Q: How does a nanobody grip a patch of helices and loops rich in alanine, leucine and proline, where few side chains offer a charge or a hydrogen bond? That is the problem posed by this site on a bacterial Sel1 repeat family protein.

The target sequence is: MSALGVFRKTLAAASPPEGADLALQAIWWAGRGDWTQAHECAQANEGDPDCDWAHAWLHRKEGDLGNARYWYRCAGRPTPTSSLEQEWMEIATTLLARPLTTLRAES

The starting nanobody is: EVQLVESGGGVVQPGRSLRLSCAASGFTSDYYESHWVRQAPGKGLEWIGYIYIGDVTDYNPSLKSLVTISRDDSTNTLYLQMNSLRAEDTAIYYCAKSRIRVLNGRLVSNLDYWGKGTLVTVSS

A: Such a surface generally calls for close nonpolar packing, hydrogen bonds to exposed backbone, and partners for the available charges. Every structure and effect on binding described here comes from computation, not from measurement. Numbering runs sequentially along each chain and follows no antibody scheme.

At the start, the binder's Glu33 and Arg99 form salt bridges with target Lys9 and Glu18, respectively, while its Leu107 lies against target Val6, Phe7 and Leu96. Each variant is compared with the template, the best design so far.

Q: The binder's Tyr50, in CDR2, hydrogen-bonds to target Lys9. What does Y50F do?

A: It is predicted to be damaging, so Tyr50 stays. The variant has no reliable modelled placement, but phenylalanine lacks the hydroxyl, which suggests that the bond to the lysine matters.

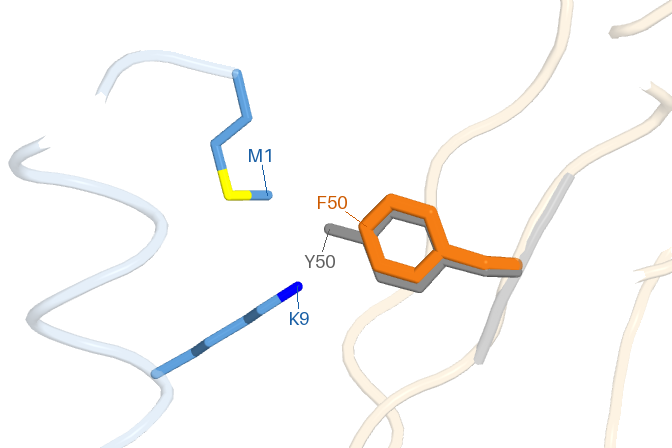
Y50F laid onto the template's pose near target Met1 and Lys9, with the old side chain gray, the new one orange and target residues blue. The close-ups each come from a single predicted structure, whose polar contacts are dashed; a bond that most other predictions lack is treated as absent in the text.

Q: In CDR1, Tyr31 touches target Thr10, Ala13, Pro16 and Pro17 and hydrogen-bonds to the Ser15 backbone. How does Y31H fare?

A: This substitution is predicted to be advantageous and enters the template. His31 keeps those contacts except target Thr10, which the binder's Tyr52 picks up, and adds a hydrogen bond to the backbone of target Pro16. The smaller ring probably puts its nitrogens within better reach of this loop's backbone.

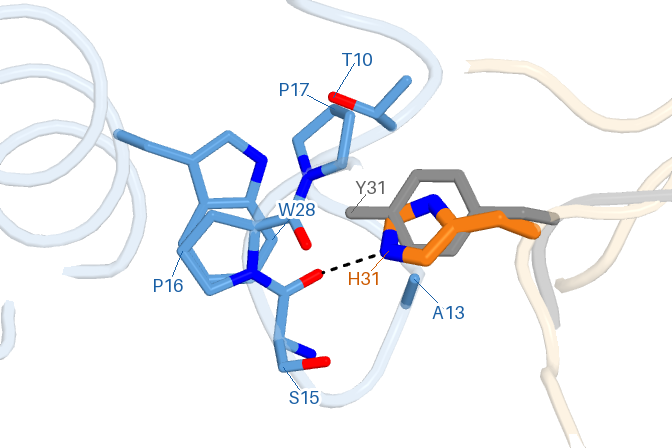
Y31H beside target Thr10, Ala13, Ser15, Pro16 and Pro17.

Q: Arg106 in CDR3 rests on target Ala97 and Leu100 and hydrogen-bonds to the Arg98 backbone. What about R106E?

A: The charge reversal is predicted to be damaging. Glu106 retains only the contact with target Leu100, plausibly because it is shorter and cannot donate a hydrogen bond to a backbone carbonyl. The binder's Tyr50 gains packing against target Lys9, apparently without compensating.

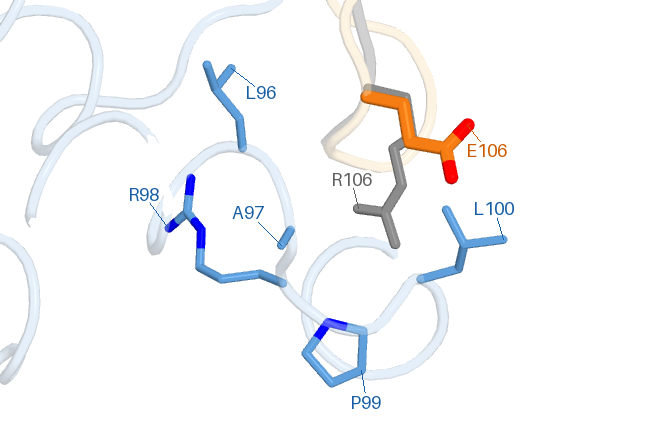
R106E with target Ala97, Arg98 and Leu100.

Q: The binder's Ile100, also in CDR3, sits against target Val6 and Thr10. What happens with I100F?

A: It is predicted to be severely damaging. No dependable complex emerges, so the new contacts are unknown. A broad, rigid ring may not fit where isoleucine meets the helix.

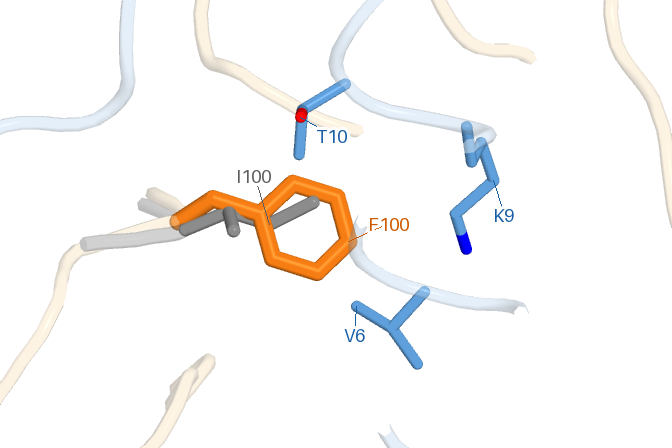
I100F near target Val6, Lys9 and Thr10.

Q: The binder's His31 touches target Ala13, Pro16 and Pro17 and bonds to the Ser15 and Pro16 backbone. And H31P?

A: Proline here is predicted to be damaging. It touches only target Ala13 and has no hydrogen-bond donor. The binder's Asp30 also loses its hold on target Ala13 and Ala14, and its Tyr52 leaves target Thr10, so proline may reshape CDR1 as well.

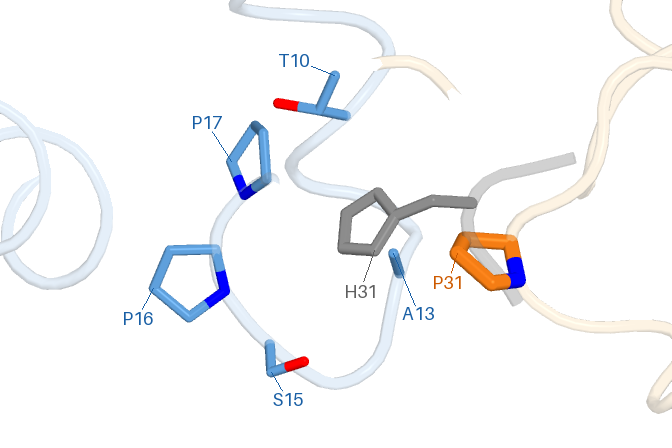
H31P alongside target Ala13, Ser15, Pro16 and Pro17.

Q: Tyr52 in CDR2 lies against target Lys9 and Thr10. What follows from Y52R?

A: The prediction is a strongly damaging change, with no trustworthy bound arrangement. Losing the aromatic surface is a likely cause, and a positive charge near the lysine could add to the cost.

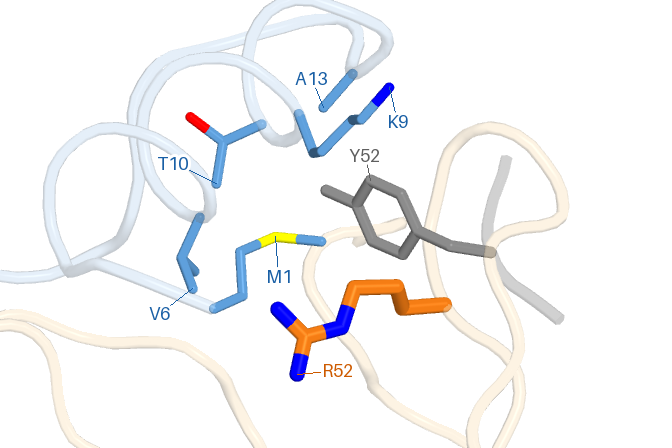
Y52R near target Val6, Lys9, Thr10 and Ala13.

Q: The binder's Asn104, in CDR3, only grazes target Leu100, Leu103 and Arg104. How about N104G?

A: It is predicted to be tolerated, with little change, and the template keeps asparagine. Glycine just brushes target Leu100. The original side chain probably contributes little.

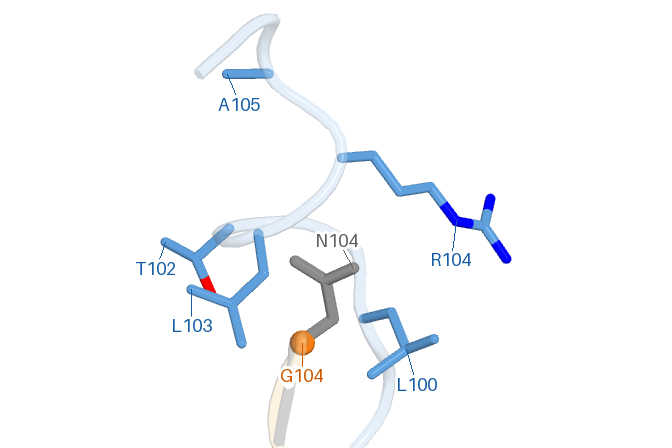
N104G beside target Leu100, Leu103 and Arg104.

Q: Back at the binder's Arg106, which meets target Ala97, Leu100 and the Arg98 backbone, what does R106Y do?

A: Tyrosine is predicted to be damaging. It merely skims target Leu96, Ala97 and Arg98, and the hydrogen bond is gone. Together with the glutamate result, this suggests a need for a long, flexible donor.

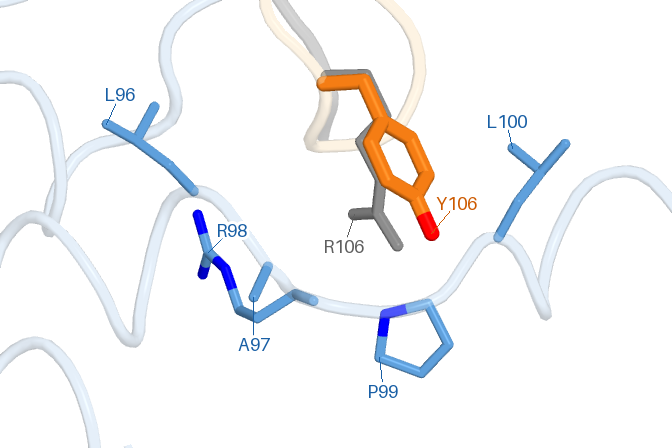
R106Y with target Leu96, Ala97, Arg98 and Leu100.

Q: And Y52L, replacing the binder's ring that covers target Lys9 and Thr10?

A: This variant is predicted to be severely damaging and cannot be placed with confidence. Leucine is uncharged, so repulsion cannot explain both results at this position. The shared loss of tyrosine's broad ring is the more likely reason.

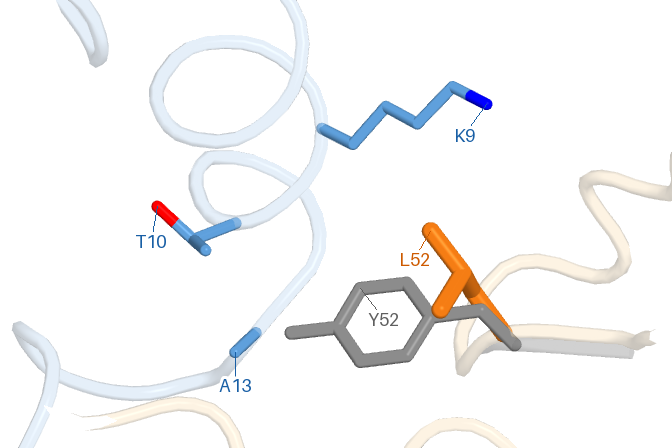
Y52L near target Lys9, Thr10 and Ala13.

Q: Asp30 in CDR1 touches target Ala13 and hydrogen-bonds to the Ala14 backbone. What comes of D30Y?

A: A strongly damaging effect is predicted. Tyr30 makes only glancing contact with target Ala13 and Ser15 and loses the bond, though the binder's Tyr50 gains packing against target Lys9. The ring is probably too large to take aspartate's place.

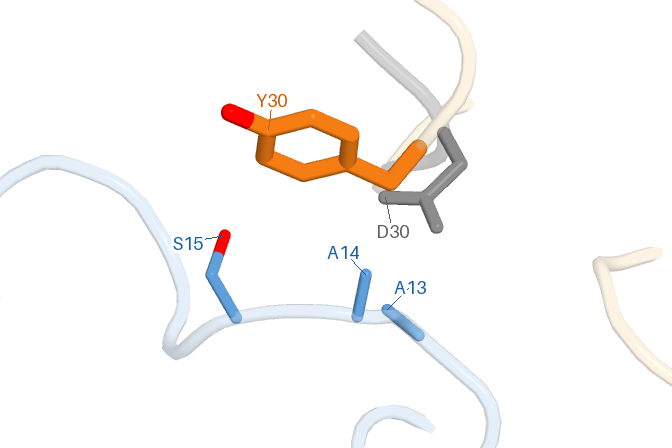
D30Y beside target Ala13, Ala14 and Ser15.

Q: What if H31Q replaces the binder's histidine, with its packing around target Ala13 and the two prolines and its bonds to the loop backbone?

A: That is predicted to be damaging. Gln31 holds no consistent contact, and the binder's Asp30 stops packing against target Ala13, although its Tyr50 gains packing against target Lys9. Glutamine can form hydrogen bonds, so the likely missing feature is a ring that packs while holding its polar atoms in place.

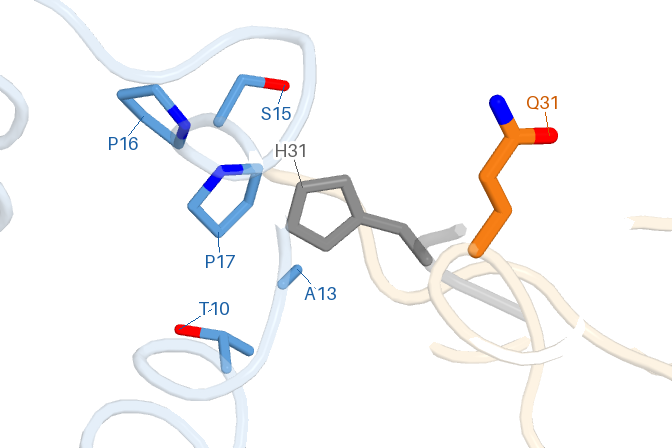
H31Q with target Ala13, Ser15, Pro16 and Pro17.

Q: Val102 in CDR3 meets target Gly19, Ala20 and Leu24, and its backbone bonds to that of target Glu18. What about V102I?

A: The extra carbon is predicted to be tolerated but brings no clear gain, so valine remains. Ile102 makes the same contacts, while the binder's Arg101 loses its packing against target Glu18. Either branched side chain seems to fit without disturbing the backbone bond.

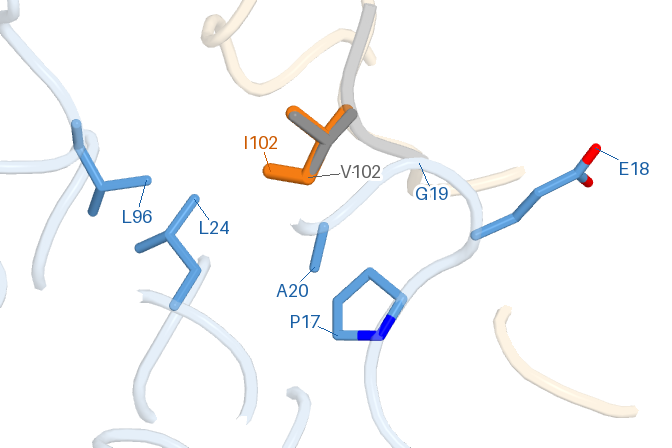
V102I among target Glu18, Gly19, Ala20 and Leu24.

Q: In the template, that CDR3 Arg101 leans on target Glu18. How does R101K compare?

A: It comes out about level, so it is predicted to be tolerated, and it is not carried forward. Lys101 rests against the same glutamate, suggesting that either long, positive side chain serves.

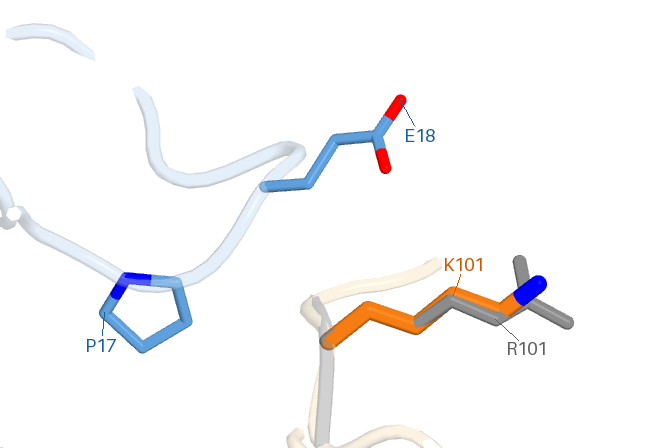
R101K near target Pro17 and Glu18.

Q: Ile53 in CDR2 contacts target Ala12 and Ala13. What does I53V do?

A: Valine is predicted to be advantageous and joins His31 in the template. It touches both alanines still, and the binder's His31 now also reaches target Thr10. A shorter side chain may let the nanobody settle closer to the helix.

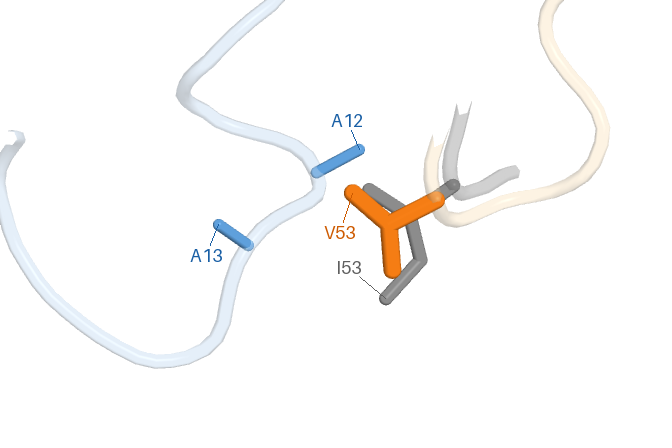
I53V against target Ala12 and Ala13.

Q: With the binder's Val53 on those two target alanines, what about V53L?

A: The prediction is that leucine is damaging, so valine stays. Leu53 touches the same pair, and the contacts alone do not explain the result. Leucine and isoleucine are both larger than valine, which hints at limited room.

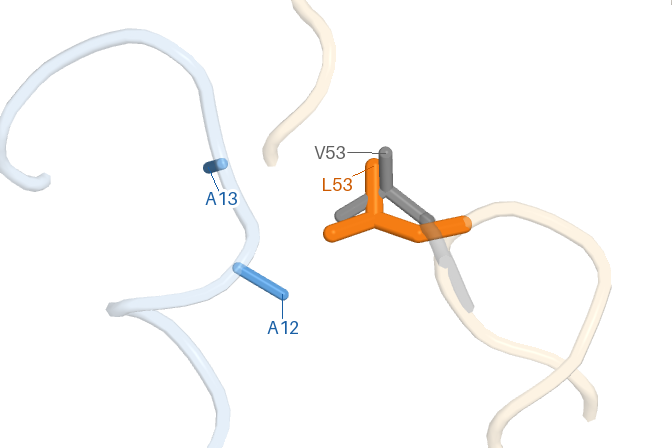
V53L against target Ala12 and Ala13.

Q: Val56 in CDR2 lies against target Lys9. How does V56I fare?

A: It is predicted to be advantageous, and the template takes it up. Ile56 still meets target Lys9, while the binder's Arg106 loses its packing against target Leu100. The added carbon might cover more of the lysine's nonpolar stem, but the contacts give no clear reason for the gain.

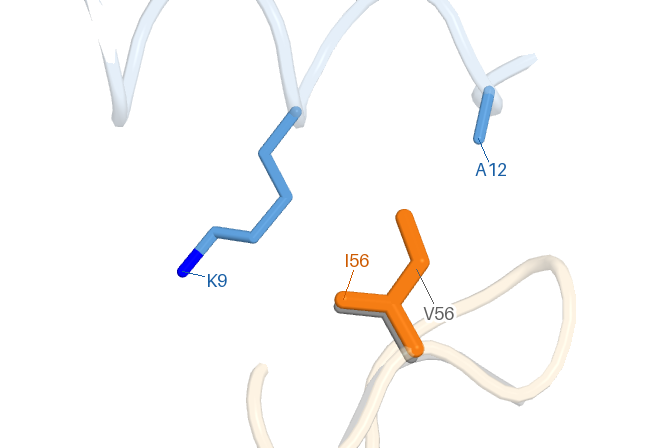
V56I beside target Lys9 and Ala12.

Q: The binder's Asp30 still touches target Ala13 and bonds to the Ala14 backbone. What happens with D30S?

A: Serine is predicted to be damaging, and aspartate is retained. Ser30 makes no lasting contact with the target, perhaps because it is too short. With bulky tyrosine faring poorly too, aspartate's particular reach and polarity appear to matter.

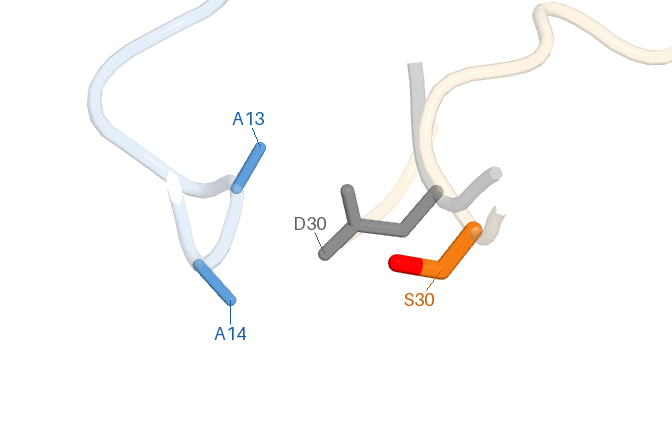
D30S near target Ala13 and Ala14.

Q: Which design is best overall?

A: It carries Y31H, I53V and V56I. Its predicted binding is far better than that of the starting nanobody, and its interface is modelled with confidence.

Its sequence is: EVQLVESGGGVVQPGRSLRLSCAASGFTSDHYESHWVRQAPGKGLEWIGYIYVGDITDYNPSLKSLVTISRDDSTNTLYLQMNSLRAEDTAIYYCAKSRIRVLNGRLVSNLDYWGKGTLVTVSS

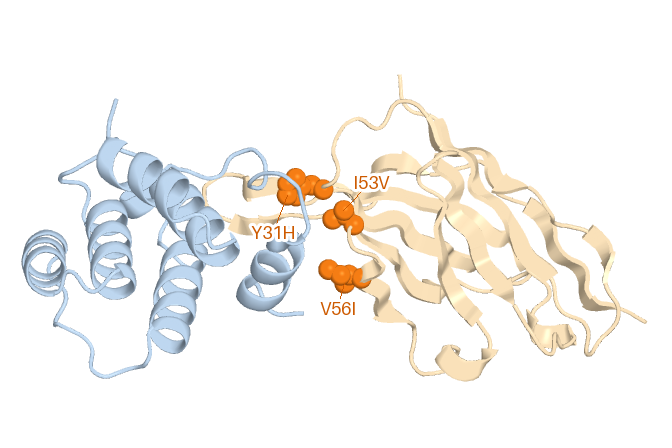
The final complex, with the target pale blue, the binder pale orange and the side chains changed by Y31H, I53V and V56I as orange spheres.

Q: What does this target want from a binder?

A: Along the target helix from Val6 to Ala12, the predictions favor carefully sized packing. The binder's Tyr50, Tyr52 and Ile56 surround target Lys9, its compact Val53 faces the alanines, and its Ile100 covers target Val6 and Thr10. At the target's loops, they favor side chains that reach the backbone: the binder's short, polar Asp30, its small His31 ring and its long Arg106. Its Glu33 and Arg99 salt bridges and Leu107 packing persist, though no variant tests them.

Binder positions 101 and 102 accept conservative substitutions, and 104 accepts glycine. The predictions argue against large rings at binder positions 30 and 100, extra bulk at 53, losing the hydroxyl at 50 or the ring at 52, and any replacement at 30, 31 or 106 that gives up a hydrogen bond to the target's backbone.